The starting design is a 122-residue nanobody that rests its CDR loops against a largely helical surface of the target, a carboxymuconolactone decarboxylase-like domain-containing protein from Pseudomonadota. All structures and effects described here are computed, and none has been confirmed by experiment.

Target sequence: MEDLDHYEAIPEFNRLRNEVLWGDVWKQTELSLRDRSLVTCAILGALGKTSELEYHMGLGIENGLTPDELRGLVVQLAIYSGWPNGVAAAKAGLAIFKADSQKSE

Starting nanobody: AVQLQASGGGFVQPGGSLRLSCAASGFTFRFYSMGWFRQAPGKEREFVSAILAFTGKTYYADSVKGRFTISRDNSKNTVYLQMNSLRAEDTATYYCAAALGRRILFNRADYWGQGTQVTVSS

This is the structural model for those sequences.
């Protein structure tokens, strides 16, 4: 569940989030929900937006990404956007990765 | 250790209401989609309701739509099922379950609770 206090504090920002971001862009079909999530995670990771990345990795799982695909994303980020971005991305996904490892055992 | 502790079951007359709770521990609750399933004696376990972890979207079996409401409270690591307008056909053991992503919608879960009995009878 995403904390929406900062959106609700700025009504027009919240309106655009609901109507344009979720209500329009995320419903467009040029990218599947899965692919759109992966692209979004990559951008957030490369820009160092760790809190948003944590949220979007979770949403990505709901949209069809796998934990292994997110591990691959972390590696890709470390190589192409810098090692510290990879470390931050690994931390952002850690709850998902730990949960996945427990199931595999 | 992972625990899903379901409670709130009991005996109720037709038309009555019950609220089930499922307290979770041993995993990062906010990352897991949660669901309720039920099983009557001699029948297969069936999907009742689910709530996705990140979108918060809710799903219901056709037989319970409009009568049951699922909700969650991440601060208490708890998922709820408000059951209204109960019918004899709702009699079953109700199990809560947890899964990553959308797998809960396809009767697949990583963790299952022990269940709580709901009996709807005159």
């Amino acid at each position: 569940m995403e904390d929406l206090d900062h959106y609700e504090a700025i009504p027009e920002f919240n309106r655009l989030r609901n109507e344009v971001l979720w209500g329009d862009v995320w419903k467009q079909t040029e990218l599947s929900l899965r692919d759109r999530s992966l692209v979004t995670c990559a951008i957030l990771g490369a820009l160092g937006k760790t809190s948003e990345l944590e949220y979007h990795m979770g949403l990505g799982i709901e949209n069809g990404l796998t934990p292994d695909e997110l591990r691959g994303l972390v590696v890709q980020l470390a190589i192409y956007s810098g090692w510290p971005n990879g470390v931050a991305a690994a931390k952002a996904g850690l709850a998902i990765f730990k949960a996945d490892s427990q199931k595999s055992e | 250790a992972v625990q899903l502790q379901a409670s709130g079951g009991g005996f109720v007359q037709p038309g009555g209401s019950l609220r089930l709770s499922c307290a979770a521990s041993g995993f990062t609750f906010r990352f897991y989609s949660m669901g309720w399933f039920r099983q009557a004696p001699g029948k297969e376990r069936e999907f009742v309701s689910a709530i996705l972890a990140f979108t918060g979207k809710t799903y219901y079996a056709d037989s319970v739509k409009g009568r049951f409401t699922i909700s969650r409270d991440n601060s208490k690591n708890t998922v709820y099922l408000q059951m209204n307008s109960l019918r004899a056909e709702d009699t079953a053991t109700y199990y809560c379950a947890a899964a990553l992503g959308r797998r809960i919608l396809f009767n697949r879960a990583d963790y299952w609770g022990q269940g709580t009995q709901v009996t709807v009878s005159s």

Numbering is sequential along each chain. In CDR1, Arg30 forms a salt bridge with target Glu54, while Phe31 and Tyr32 cover target Ala95, Ile96 and Ala99. CDR2 gathers around target Glu62, hydrogen bonding to it through the backbone of Ala53, Phe54 and Thr55. From CDR3, Leu100 lies against target Ala99 and Arg102 against target Glu62. Each variant is made from, and compared with, the best design so far, called the incumbent.

The first variant changes binder threonine 55 to serine, at a position that hydrogen bonds to target Glu62 through backbone and side chain. Predicted affinity increases, and the variant becomes the incumbent. Serine makes the same bonds, so the contacts do not explain the gain, though losing the methyl group may ease the fit.

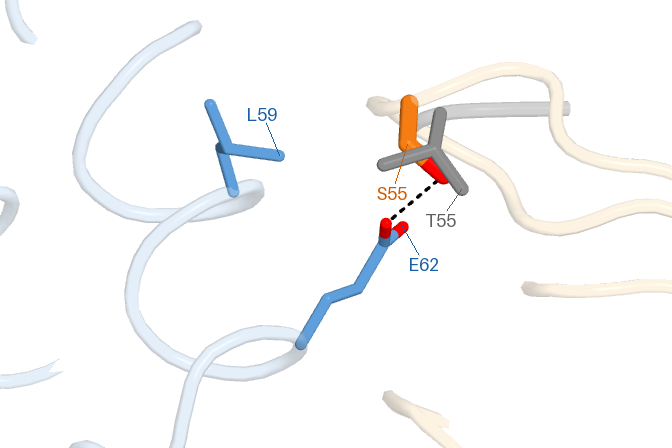
Threonine 55 to serine near target Leu59 and Glu62, with the old side chain gray, the new one orange and target residues blue. Here and below, any dashes link polar atoms that lie close in one sampled model; the text goes by what most predictions agree on, which may be fewer bonds.

In CDR3, glycine 101 to leucine alters a residue that only grazes target Ile61 and Glu62. Predicted affinity decreases, and glycine stays. The variant cannot be placed reliably on the target; perhaps the loop needs the flexibility or small size of glycine.

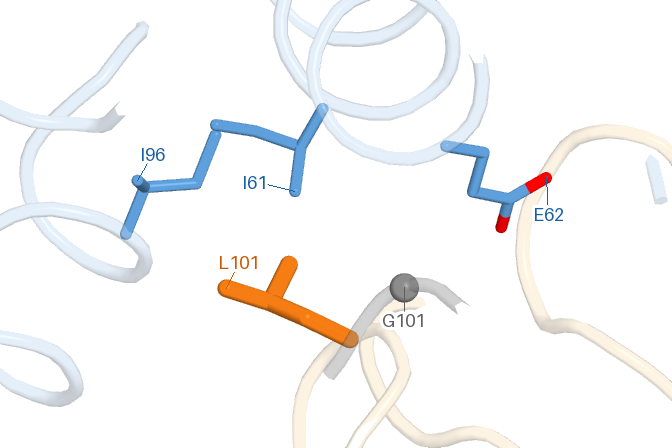
Glycine 101 to leucine, with target Ile61, Glu62 and Ile96.

Glycine 101 to aspartate puts a shorter, charged group at the same lightly touching position. The decrease in predicted affinity is large, and the substitution is dropped. No dependable pose emerges, but an acid near target Glu62 could add repulsion to the cost of losing glycine.

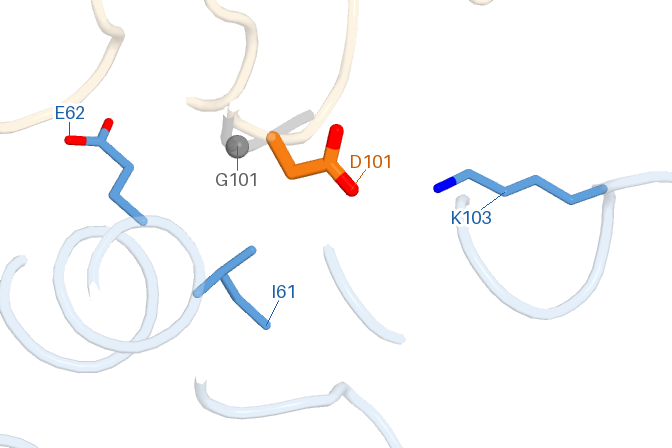
Glycine 101 to aspartate, overlaid on the incumbent's pose, with target Ile61, Glu62 and Lys103.

Binder arginine 103 to lysine replaces a positive residue lying close to the target's own Lys103. Predicted affinity is essentially unchanged, so arginine remains. The like charges are still neighbors, which probably explains the indifference.

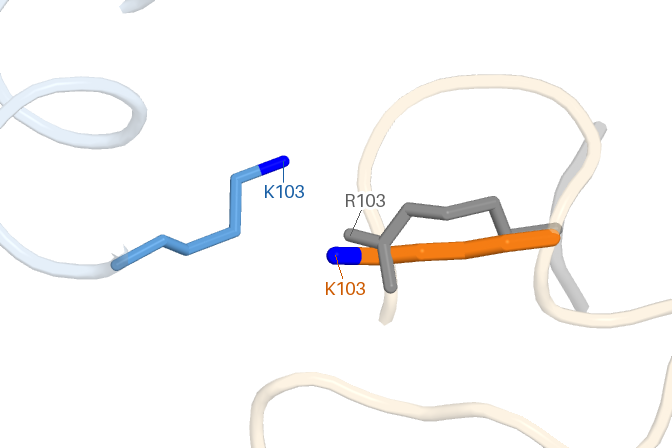
Binder arginine 103 to lysine, beside target Lys103.

Phenylalanine 31 to arginine exchanges the CDR1 ring that presses against target Glu54, Ala95 and Ile96. Predicted affinity decreases sharply, and the incumbent stands. The new contacts are uncertain, but a flexible, charged chain is presumably a poor cover for alanine and isoleucine, even with a glutamate nearby.

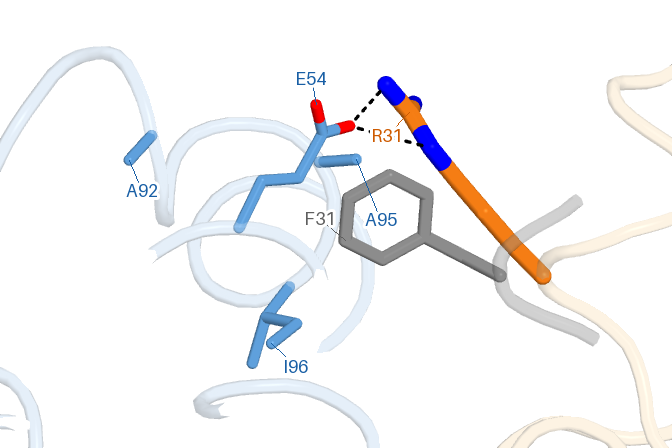
Phenylalanine 31 to arginine, with target Glu54, Ala92, Ala95 and Ile96.

Next along the loop, tyrosine 32 to methionine replaces a residue that, in the incumbent, just brushes target Ala99. This substitution increases predicted affinity and is carried forward with Ser55. Methionine touches Ala99 just as lightly, leaving the cause unclear; a pliable nonpolar chain may settle more easily beside the alanine.

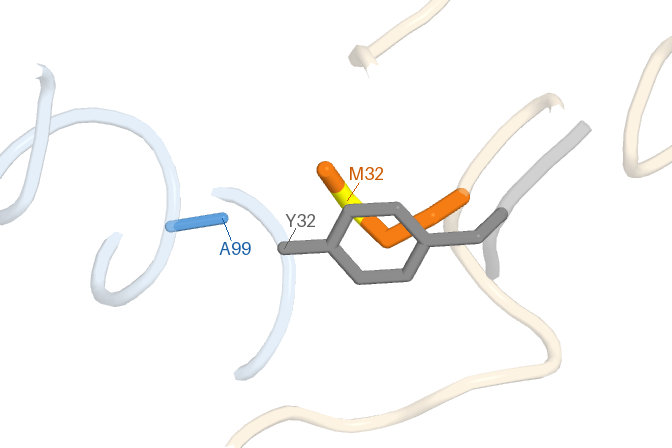
Tyrosine 32 to methionine, beside target Ala99.

Phenylalanine 106 to leucine changes a CDR3 residue with no persistent target contact. Predicted affinity holds about level, and the variant is not adopted. Leucine also stays clear of the target, suggesting that the ring contributes little to the interface.

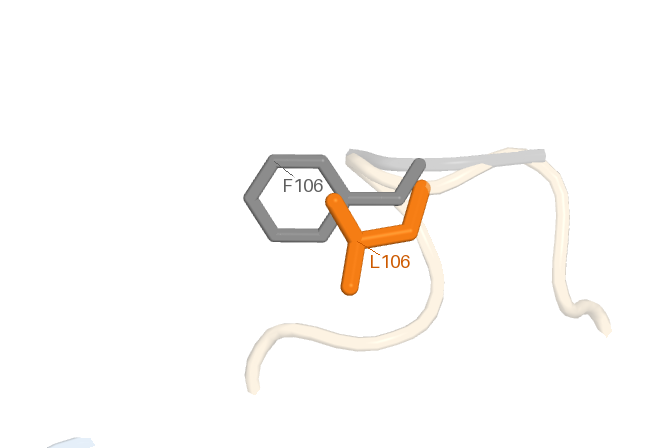
Phenylalanine 106 to leucine, with no target residue near enough to draw.

In CDR2, leucine 52 to glutamate replaces a side chain resting on target Glu62. A large decrease in predicted affinity follows, and leucine is retained. The complex has no trustworthy arrangement, plausibly because a nonpolar contact has given way to two adjacent negative charges.

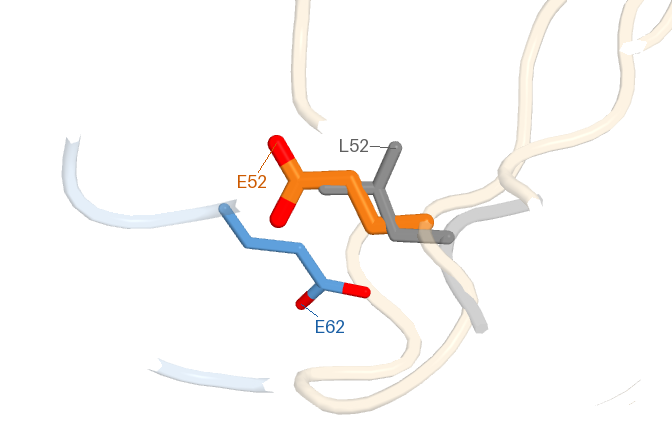
Leucine 52 to glutamate, beside target Glu62.

Arginine 30 to tyrosine puts an aromatic ring where the binder forms its salt bridge with target Glu54. Predicted affinity decreases steeply, so arginine stays. With no reliable pose to inspect, the likeliest reading is that a neutral ring cannot replace the charge pairing.

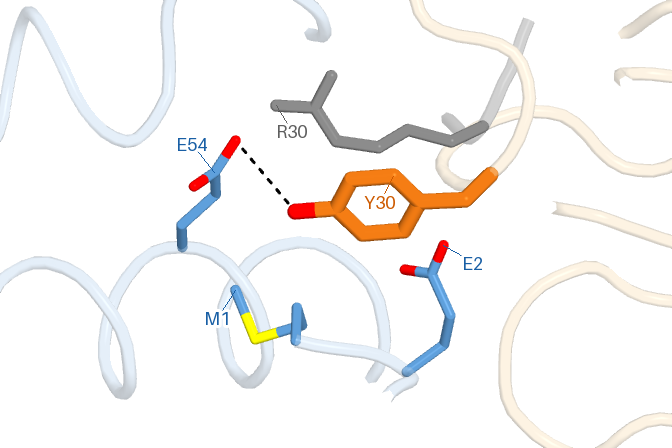
Arginine 30 to tyrosine, with target Met1, Glu2 and Glu54.

Alanine 53 to glutamate lengthens a binder residue whose backbone hydrogen bonds to target Glu62 and to the backbone of target Met1. The variant shows a large decrease in predicted affinity and is set aside. Its placement is unresolved, but backbone bonding requires a close approach, which may leave no room for a long, charged side chain.

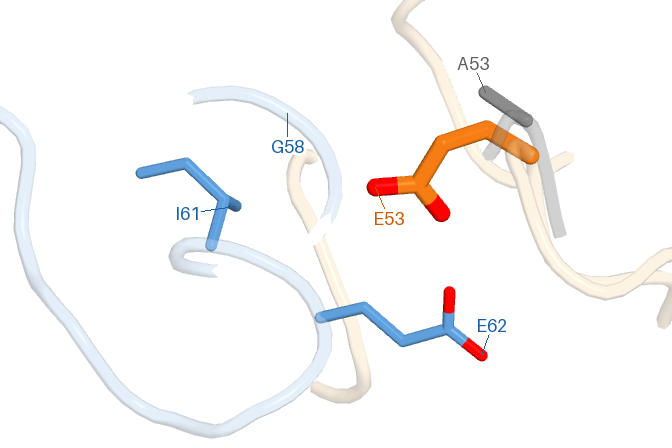
Alanine 53 to glutamate, with target Gly58, Ile61 and Glu62.

Back in CDR1, phenylalanine 31 to glycine removes the side chain lying on target Glu54, Ala95 and Ile96. Predicted affinity decreases greatly, and phenylalanine keeps its place. No convincing complex is found, probably because the nonpolar patch is left uncovered and the loop is looser.

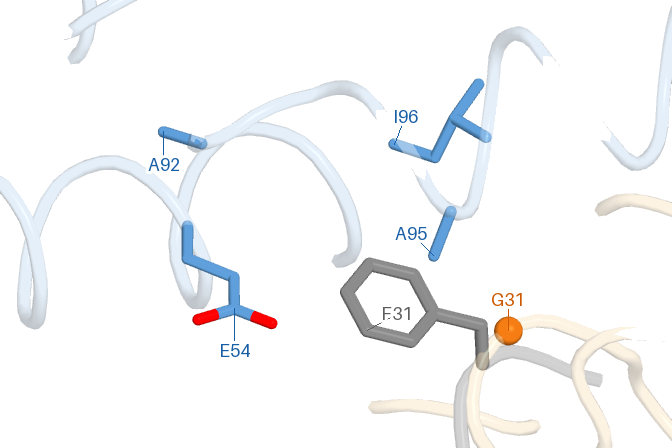
Phenylalanine 31 to glycine, with target Glu54, Ala92, Ala95 and Ile96.

Serine 55 to threonine restores the binder's original residue at a site hydrogen bonded to target Glu62, now with Met32 present. The reversal decreases predicted affinity, and serine is kept. The bonds again persist, consistent with a subtle cost from threonine's extra methyl group.

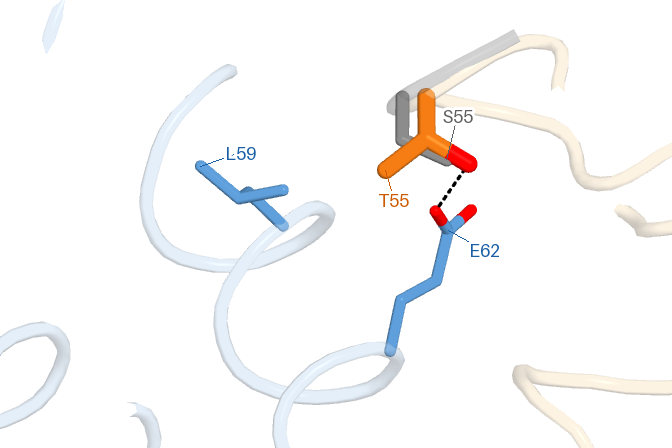
Serine 55 to threonine, with target Leu59 and Glu62.

Alanine 53 to lysine brings a positive charge to the position whose backbone engages target Met1 and Glu62. Here predicted affinity decreases sharply, leaving the incumbent in place. The pose is again uncertain. Since either charge fares badly, size or the burial of a charge probably matters more than its sign.

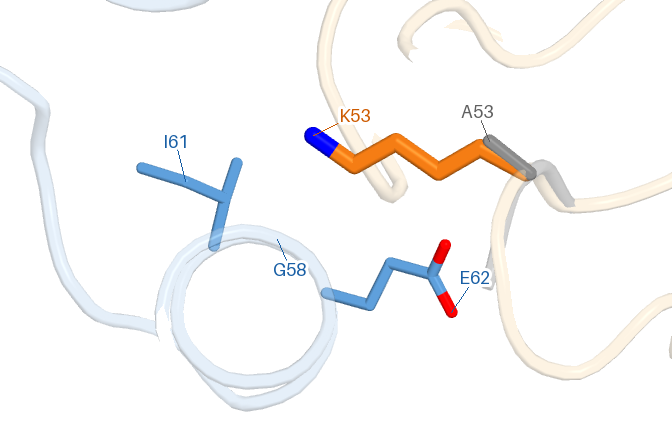
Alanine 53 to lysine, overlaid on the incumbent's pose, with target Gly58, Ile61 and Glu62.

Serine 55 to phenylalanine trades the binder hydroxyl bonded to target Glu62 for a ring. The result is a large decrease in predicted affinity, and serine remains. Although no contacts can be assigned with confidence, the ring cannot supply the hydroxyl's bond and may crowd the loop away from Glu62.

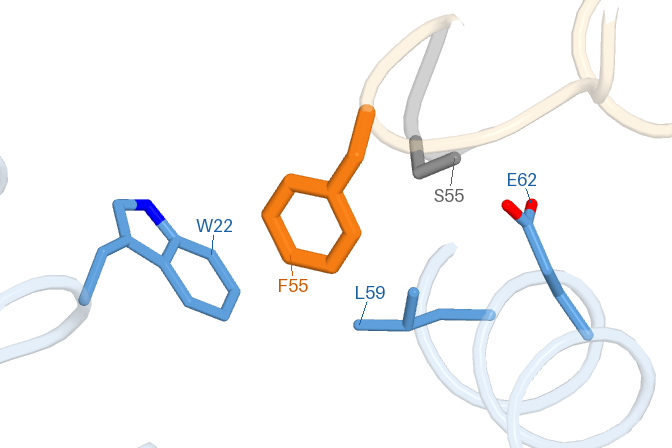
Serine 55 to phenylalanine, with target Trp22, Leu59 and Glu62.

In CDR3, aspartate 110 to tyrosine replaces a residue in glancing contact with target Lys103 and Ser104. Predicted affinity increases, and Tyr110 joins Ser55 and Met32 in the incumbent. The tyrosine lies against target Ala99 and Lys103. A broad ring can cover an alanine methyl and the hydrocarbon stem of a lysine, which may be worth more than a loose attraction between charges.

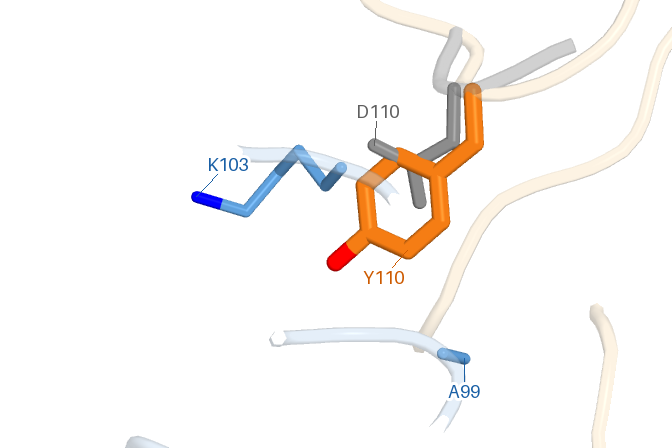
Aspartate 110 to tyrosine, with target Ala99 and Lys103.

Phenylalanine 31 to tyrosine adds a hydroxyl to the binder ring seated on target Glu54, Ala95 and Ile96. Predicted affinity decreases, and the substitution is not kept. Tyrosine preserves those contacts and adds a hydrogen bond to Glu54, so the contacts do not account for the loss. Stripping water from the hydroxyl may cost more than the bond returns.

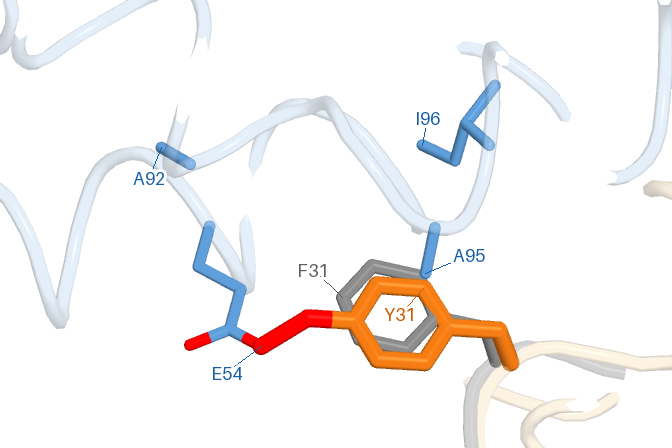
Phenylalanine 31 to tyrosine, with target Glu54, Ala92, Ala95 and Ile96.

Asparagine 107 to glycine removes a CDR3 side chain that has no lasting contact with the target. Predicted affinity scarcely moves, and asparagine stays. Glycine makes no stable contact either, so this position probably lies outside the interface.

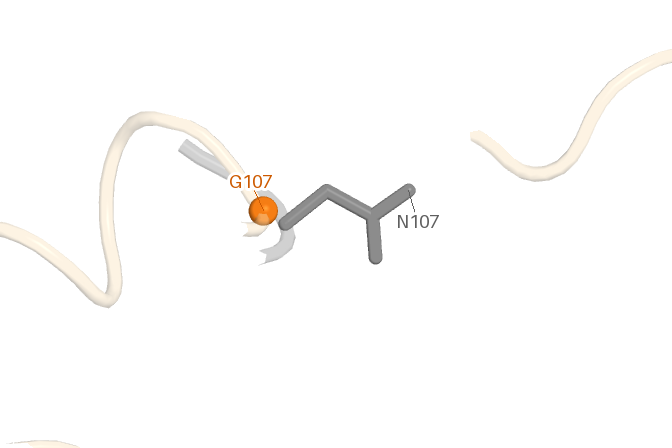
Asparagine 107 to glycine, with no target residue near enough to draw.

The best design overall combines threonine 55 to serine, tyrosine 32 to methionine and aspartate 110 to tyrosine. Its predicted affinity is far higher than that of the starting design, and its interface is modelled with moderate confidence.

Final nanobody: AVQLQASGGGFVQPGGSLRLSCAASGFTFRFMSMGWFRQAPGKEREFVSAILAFSGKTYYADSVKGRFTISRDNSKNTVYLQMNSLRAEDTATYYCAAALGRRILFNRAYYWGQGTQVTVSS

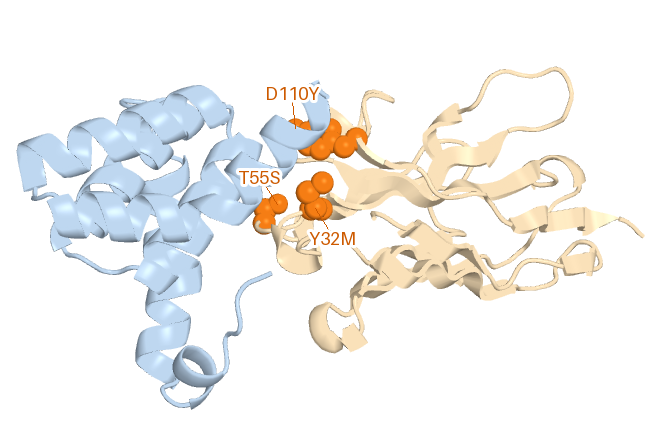
The whole final complex, with the target pale blue, the binder pale orange and the substituted side chains Met32, Ser55 and Tyr110 as orange spheres.

Against this target, the predictions favor a binder whose CDR2 fits closely around target Glu62, offering backbone hydrogen bonds from positions 53 to 55. That fit is best served by nonpolar leucine at 52, small alanine at 53 and the compact hydroxyl of serine at 55. Binder Phe54, never varied, lies across target Tyr55, Gly58, Leu59 and Glu62. In CDR1, the preference is for arginine at 30 to pair with target Glu54 and for phenylalanine at 31 to cover target Ala95 and Ile96. Around target Ala99 and Lys103, the predictions reward packing, with methionine at binder position 32 and tyrosine at 110 alongside the unchanged Leu100.

The predictions disfavor acids at binder positions near target Glu62, long charged chains at 53, added bulk at 55, replacement of Gly101, loss of the Arg30 salt bridge, and a polar or absent side chain at 31. The substitutions tried at binder positions 103, 106 and 107 make little difference to predicted affinity.